# Mutations at the interface of a nanobody with acylphosphatase

The starting design is a nanobody (VHH) that sits against a largely helical face of an insect (Endopterygota) acylphosphatase, engaging it through CDR2 and CDR3. All structures and changes in binding described here come from computation, and none has been measured at the bench.

Target sequence: MGTEDPNTLSSVEFEVYGQVQGCYFTKYCKELAEQLNIGGWVKNTKKGTIVGKIQGTKVSMDHMVDWLSTTGSPGCKIEKCDLTNWEYLVRPDYRDFSIRF

Starting nanobody sequence: QVQLVETGGGLVQPGGSLRLSCTASGFDISDAHMNWVRQAPGKGLEWLSGIQYILGWLYYADSVKGRFTISRDNAKNTLYLQMNSLQPDDTAVYFCARSSGGSLRTNFEYWGQGTQVTVSS

Folding the sequences together gives this model.
Amino acid sequence: MGTEDPNTLSSVEFEVYGQVQGCYFTKYCKELAEQLNIGGWVKNTKKGTIVGKIQGTKVSMDHMVDWLSTTGSPGCKIEKCDLTNWEYLVRPDYRDFSIRF
Amino acid sequence: QVQLVETGGGLVQPGGSLRLSCTASGFDISDAHMNWVRQAPGKGLEWLSGIQYILGWLYYADSVKGRFTISRDNAKNTLYLQMNSLQPDDTAVYFCARSSGGSLRTNFEYWGQGTQVTVSS
């Protein structure tokens, strides 16, 4: 292994814009996050976006960010995905992934 | 070496059906997000459908929803597109494509040669 520890943890906050509410985005997001062992949370906002925070290993985070940025739930249309507050973690802040209201 | 080979195209009458196949080699399709894309004469590329490999979620463009069905057979390393109720404006070259990383419907890193579908009476 000639790179960083594959178990290195990172954290990012996201906001997804587009036609992204009313298509079960938070449910799909939780299901994918659970399969990828990503901790954090997701919620709908009053302005029509989806926001949240994800934490996990590099491979899982790369997959999740790609999904949030390009694909989303079936039937949604993503216009953009903003990523903020990237940081590396020593240990996870969340033991699971939850939908917030 | 990654290779995708589409088959099953041909001439069909309006209202007819075809099933396209895409056989992959050099990787397992169970480990990749896979897509069908078409290009009609003189037009740009149109994404049609995709399958997200992690949870098996299926995605369809509005133009084909209800008429086309994507599926795969991981044991045969083959992706399928069942096309029903075909109309002349479905005439195109159909490609299967592998998306990079966690992307679907975009960021296609490998493509097949395509198979021609022609719908005319």

Residues are numbered sequentially along each chain, not by an antibody scheme. In CDR2, binder Ile54, Leu55 and Trp57 gather around target Leu32, on a helix that also presents Tyr28, Glu31 and Gln35. Binder Tyr53 lies against target His63 on a second helix and hydrogen-bonds to it, while binder Tyr59 reaches the end of that helix and the following loop. In CDR3, the backbones of Gly102 and Leu104 hydrogen-bond to target Asp66 and Thr71, respectively, and Thr106 rests on target Thr70.

Each candidate is built from, and compared with, the best design so far, called the parent.

## The CDR3 contact at Thr71 and the CDR2 hydrophobic cluster

The first candidate carries tyrosine in place of Leu104 in CDR3, and predicted affinity falls. The parent's leucine lies against target Thr71 while its backbone hydrogen-bonds to the same residue. The candidate cannot be placed reliably on the target, so its contacts are unknown, but an aromatic ring may be too bulky to allow that close backbone approach.

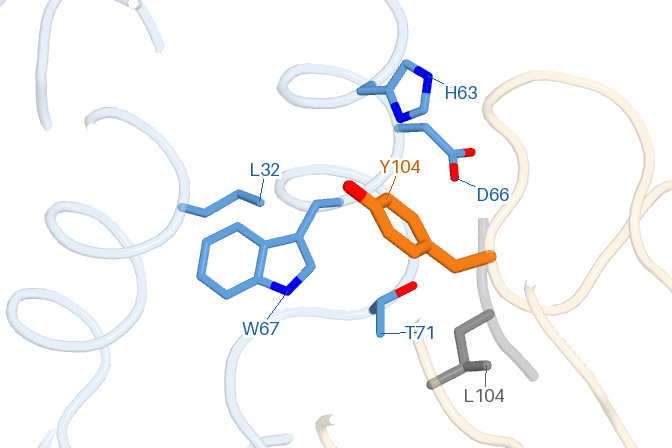
Tyrosine (orange) in place of binder Leu104 (gray), with target Leu32, His63, Asp66, Trp67 and Thr71 in blue. Here and below, any dashes link polar atoms that lie close in one sampled model; only those that persist from model to model count as bonds in the text.

With tyrosine in place of Ile54 in CDR2, predicted affinity falls sharply. Isoleucine fits among target Leu32, Gln35 and His63, spanning the two helices, and no dependable binding mode emerges with tyrosine. This space probably suits a compact aliphatic group better than a long ring with a polar tip.

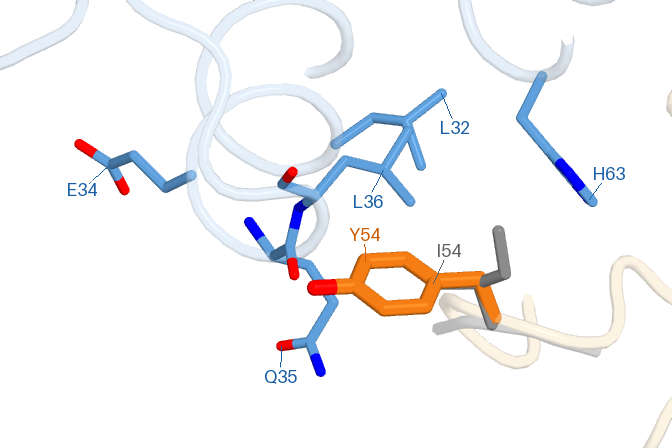
Tyrosine in place of binder Ile54, overlaid on the parent's pose near target Leu32, Gln35, Leu36 and His63.

Leucine in place of Trp57 in CDR2, together with asparagine in place of Arg105 in CDR3, brings a large fall in predicted affinity. The parent's tryptophan covers target Tyr28, Glu31, Leu32 and Trp67, whereas its arginine only grazes target Thr70 and Cys76. The candidate's placement is uncertain. Loss of the broad indole surface is the likelier cause, although this pairing cannot separate the mutations.

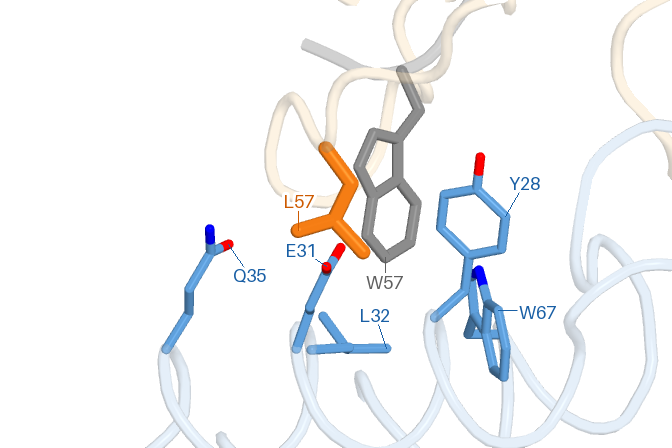
Leucine in place of binder Trp57, with target Tyr28, Glu31, Leu32, Gln35 and Trp67.

## The CDR3 periphery

When lysine stands in place of Arg105, predicted affinity rises, and this candidate becomes the parent. Lysine keeps the positive charge and the glancing contacts with target Thr70 and Cys76, and also brushes Thr71. Its smaller end group may fit the rim more easily, but such light contacts do not clearly explain the gain.

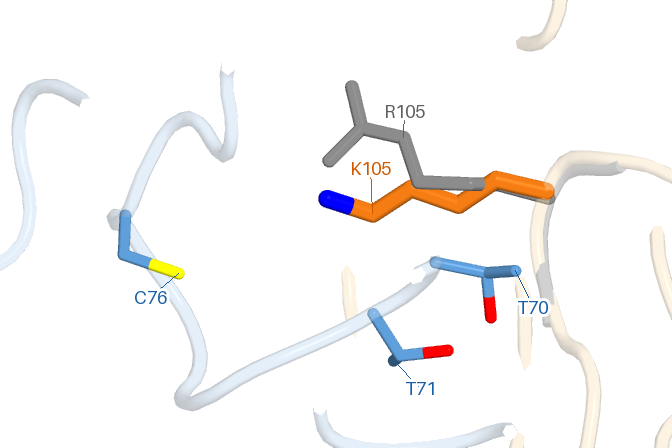
Lysine in place of binder Arg105, with target Thr70, Thr71 and Cys76.

Arginine in place of Ser100 in CDR3 leaves predicted affinity essentially unchanged. Serine has no persistent contact with the target, and arginine only just reaches target Asp66. The charges are complementary, but no salt bridge is seen, and the parent keeps its serine.

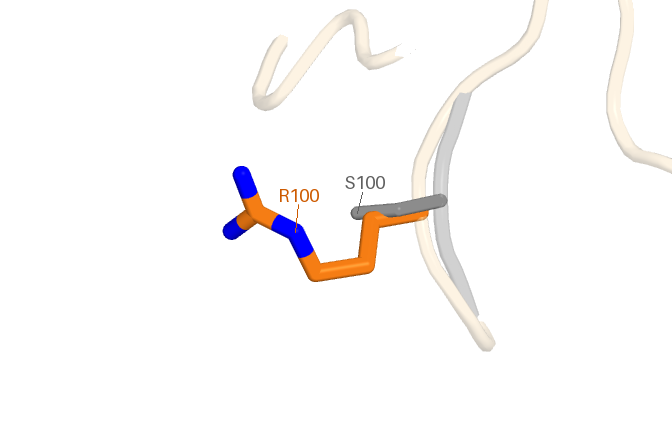
Arginine in place of binder Ser100, with no target residue near enough to be drawn.

## The CDR2 flanks

The next candidate has tyrosine in place of Leu55 and threonine in place of Tyr59, and its predicted affinity falls steeply. In the parent, Leu55 lies along target Glu31, Leu32 and Gln35. Binder Tyr59 rests against target Thr71, Ser73 and Pro74 and hydrogen-bonds to Trp67 and the backbone of Gly72. The mutant yields no trustworthy complex. Threonine is probably too short to replace the ring, and the new tyrosine may crowd the helix, but their shares of the loss are unresolved.

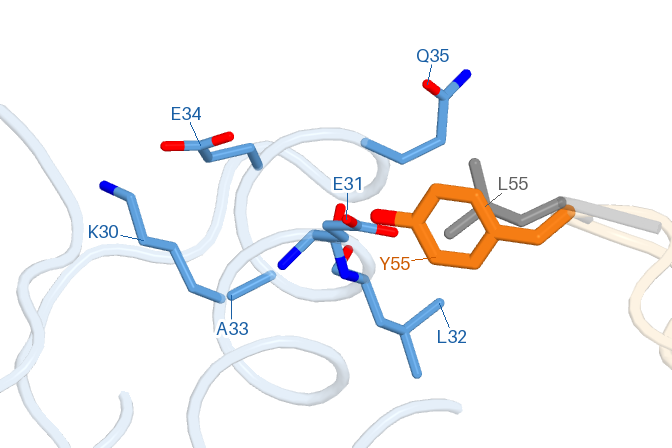
Tyrosine in place of binder Leu55, overlaid on the parent's pose near target Glu31, Leu32 and Gln35.

## CDR1 and the CDR3 contacts at Thr70 and Thr71

With asparagine in place of His33 in CDR1 and valine in place of Leu104 in CDR3, predicted affinity rises. Both mutations join Lys105 in the new parent. Asparagine gives up the histidine's faint contact with target His63, while valine preserves the packing and backbone hydrogen bond at target Thr71. Elsewhere, binder Ile54 now meets target Leu36, and binder Ser103 gains a hydrogen bond to target Thr70. The smaller side chains may let the loops settle more closely, although neither mutation can be credited alone.

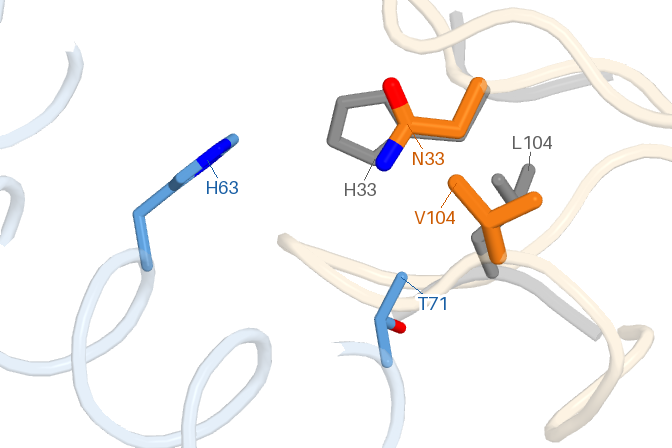
Valine in place of binder Leu104 and asparagine in place of binder His33, with target His63 and Thr71.

Threonine in place of Ser103 in CDR3 makes predicted affinity fall far below the parent's. Serine supplies the hydrogen bond to target Thr70, and the threonine variant has no well-defined position on the target. Because threonine retains a hydroxyl, its added methyl group is the suspect, perhaps crowding the site or altering the loop's conformation.

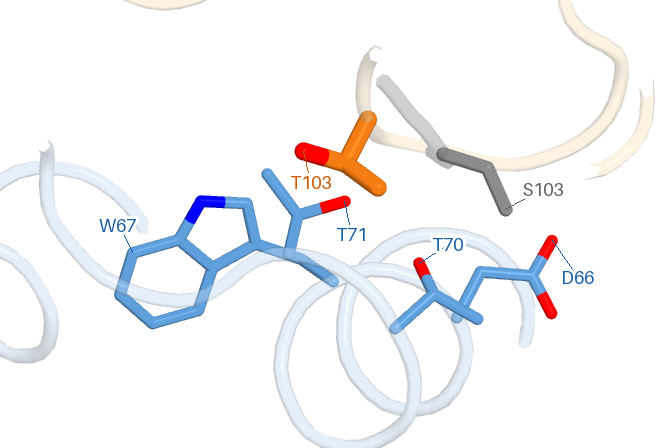
Threonine in place of binder Ser103, overlaid on the parent's pose near target Asp66, Trp67, Thr70 and Thr71.

## Aromatic and aliphatic side chains of CDR2

For phenylalanine in place of Tyr59, the result is a large fall in predicted affinity. The mutation removes only the hydroxyl, through which the tyrosine side chain can hydrogen-bond to target Trp67 and the Gly72 backbone. No reliable complex is obtained, which suggests that a ring alone is insufficient here and that these polar contacts help to position the nanobody.

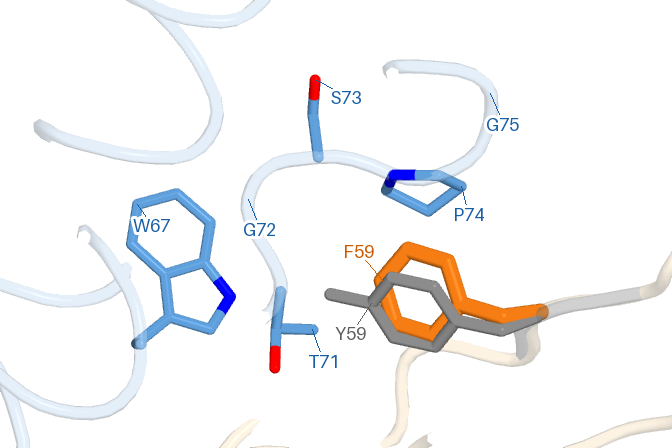
Phenylalanine in place of binder Tyr59, overlaid on the parent's pose near target Trp67, Thr71, Gly72, Ser73 and Pro74.

With leucine in place of Tyr53, predicted affinity again falls sharply. In this parent the tyrosine lies against target His63 without the hydrogen bond seen at the start. The leucine variant cannot be positioned with confidence. A flat aromatic face plausibly complements the histidine ring in a way that a branched aliphatic group does not.

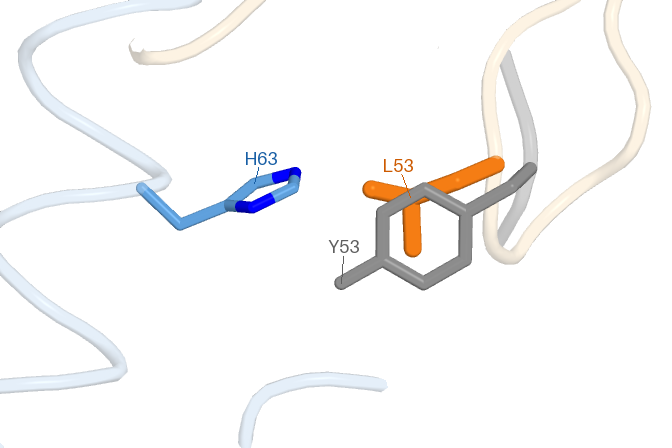
Leucine in place of binder Tyr53, overlaid on the parent's pose beside target His63.

A candidate combining isoleucine in place of Tyr59 with isoleucine in place of Val104 in CDR3 shows a steep fall in predicted affinity. Both parental residues contact target Thr71, and the new arrangement is undetermined. Isoleucine at position 59 lacks the ring and the hydroxyl, which could account for the result given the behaviour of phenylalanine. The effect of isoleucine at position 104 remains unknown.

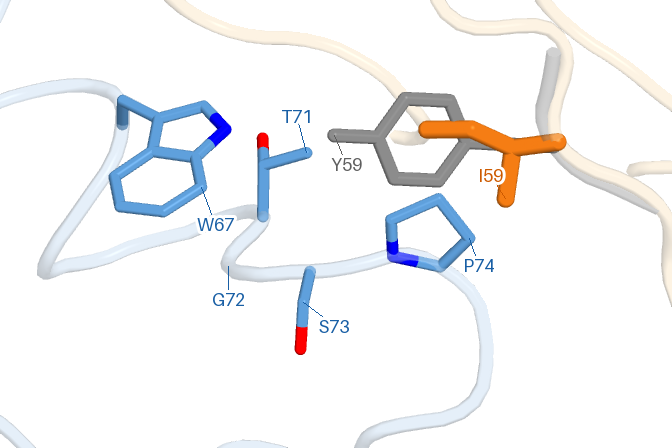
Isoleucine in place of binder Tyr59, overlaid on the parent's pose near target Trp67, Thr71, Gly72, Ser73 and Pro74.

Leucine in place of Trp57, now as a single mutation, causes predicted affinity to fall heavily. As in the earlier pairing with Asn105, no convincing binding mode is found, and this time the loss belongs to position 57 alone. Leucine is hydrophobic but probably too small to stretch from target Tyr28, Glu31 and Leu32 across to Trp67 as the indole does.

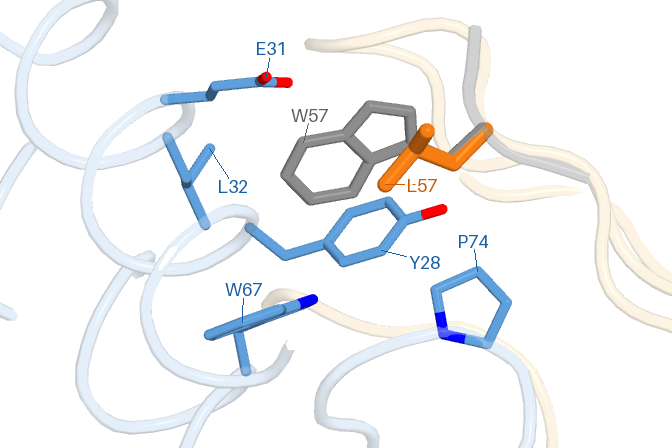
Leucine in place of binder Trp57, overlaid on the parent's pose near target Tyr28, Glu31, Leu32 and Trp67.

When isoleucine is put in place of Leu55, predicted affinity falls by a wide margin. The parent's leucine sits against target Glu31 and Leu32, whereas the variant's contacts cannot be established. The two side chains are isomers, so shape is the likely issue: branching next to the backbone may fit the target helix poorly or strain the CDR2 turn.

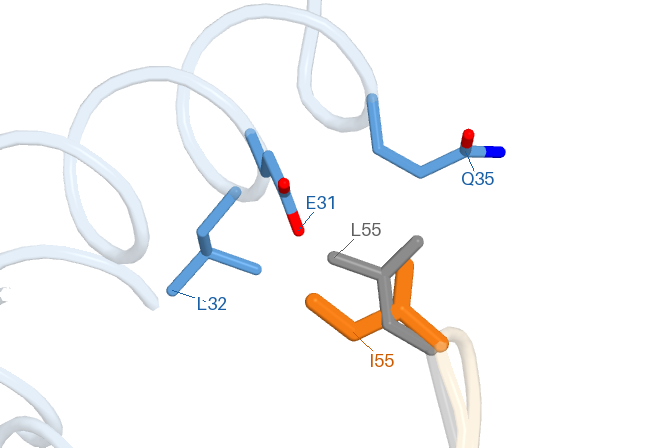
Isoleucine in place of binder Leu55, overlaid on the parent's pose near target Glu31, Leu32 and Gln35.

## The surface around target His63 and Asp66

Isoleucine in place of Gly102 in CDR3 produces a large fall in predicted affinity. Glycine hydrogen-bonds to target Asp66 through its backbone. Isoleucine instead presses against target Leu32, His63, Asp66 and Trp67, and binder Ser103 gains hydrogen bonds to target Asp66 and Thr71. However, binder Tyr53 loses its packing with target His63, and binder Ile54 loses target Leu32 and Leu36. The added side chain appears to displace CDR2, so new local contacts can come at a greater cost elsewhere.

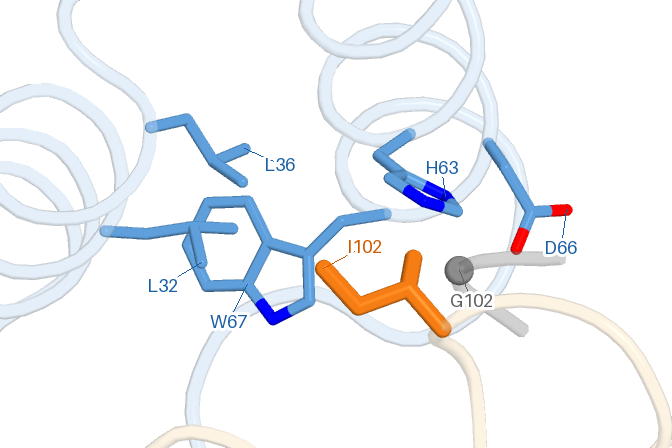
Isoleucine in place of binder Gly102, with target Leu32, Leu36, His63, Asp66 and Trp67.

With arginine in place of Ser100, this time in the parent carrying Asn33 and Val104, predicted affinity rises, and the mutation is carried forward. Serine and arginine each make only marginal contact with target Asp66, so the contacts leave the gain unexplained. Longer-range attraction to the aspartate may contribute. Since the same mutation is neutral in the earlier parent, any such benefit seems to depend on how the surrounding loops sit.

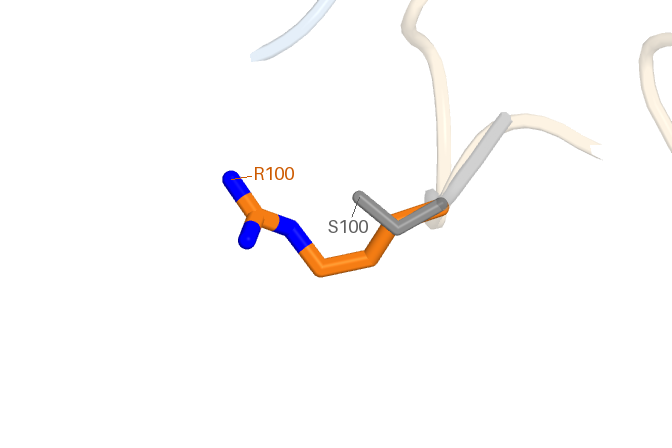
Arginine in place of binder Ser100, with no target residue within drawing distance.

Arginine in place of Tyr53 in CDR2, paired with leucine in place of Asn107 in CDR3, makes predicted affinity fall sharply. Arginine only skims target His63, where tyrosine lies firmly against it, and position 107 stays in slight contact with target Thr70. Lost aromatic packing would agree with the result for leucine at position 53, though a contribution from Leu107 cannot be excluded.

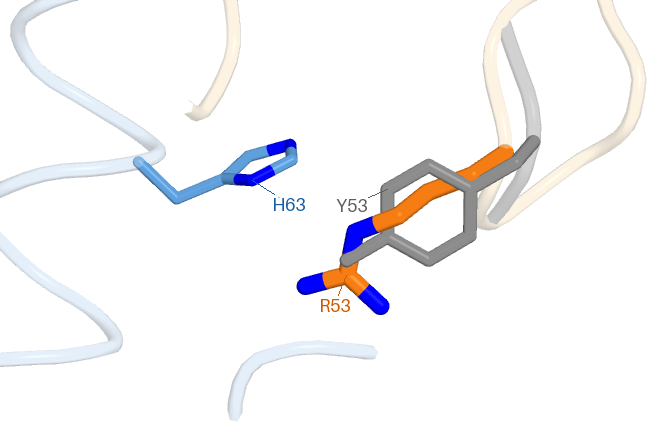
Arginine in place of binder Tyr53, with target His63.

## The interface as a whole

The best design in the series carries Asn33, Arg100, Val104 and Lys105, and its predicted affinity is far above that of the starting design.

Its sequence is: QVQLVETGGGLVQPGGSLRLSCTASGFDISDANMNWVRQAPGKGLEWLSGIQYILGWLYYADSVKGRFTISRDNAKNTLYLQMNSLQPDDTAVYFCARSRGGSVKTNFEYWGQGTQVTVSS

The interface is modelled with confidence. CDR2 is unchanged in sequence, and framework Asp62 of the binder forms a salt bridge with target Lys77, a contact that cannot be traced to any one mutation.

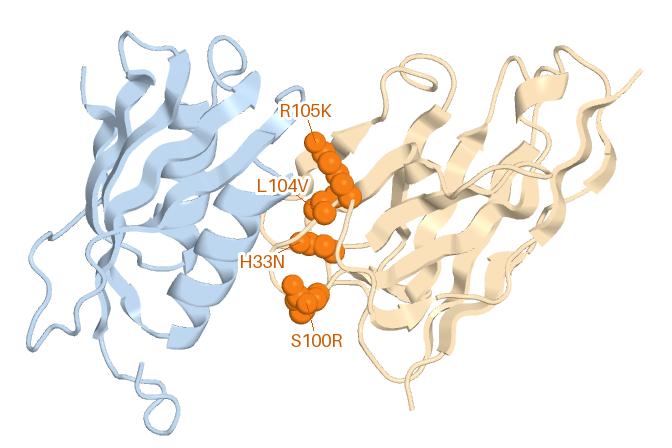
The whole complex, with the target in pale blue, the nanobody in pale orange and the side chains that differ from the start as orange spheres.

The predictions favor a binder whose CDR2 closely matches the shape of the two target helices. This means an aromatic ring at position 53 against target His63, isoleucine at 54 and leucine at 55 around target Leu32, and a broad tryptophan at 57 reaching target Tyr28 and Trp67. At position 59 they favor tyrosine, with its hydroxyl available to target Trp67 and Gly72.

In CDR3, they favor small residues where the loop approaches target Asp66, Thr70 and Thr71: glycine at 102, serine at 103 and a compact aliphatic residue at 104, where valine is tested only alongside Asn33. At the rim, lysine at 105 and, in a suitable background, arginine at 100 raise predicted affinity. The predictions disfavor added bulk at positions 54, 102 and 104, branching next to the backbone at 55 and 103, and replacement of the CDR2 aromatics, even by as close a relative as phenylalanine for Tyr59.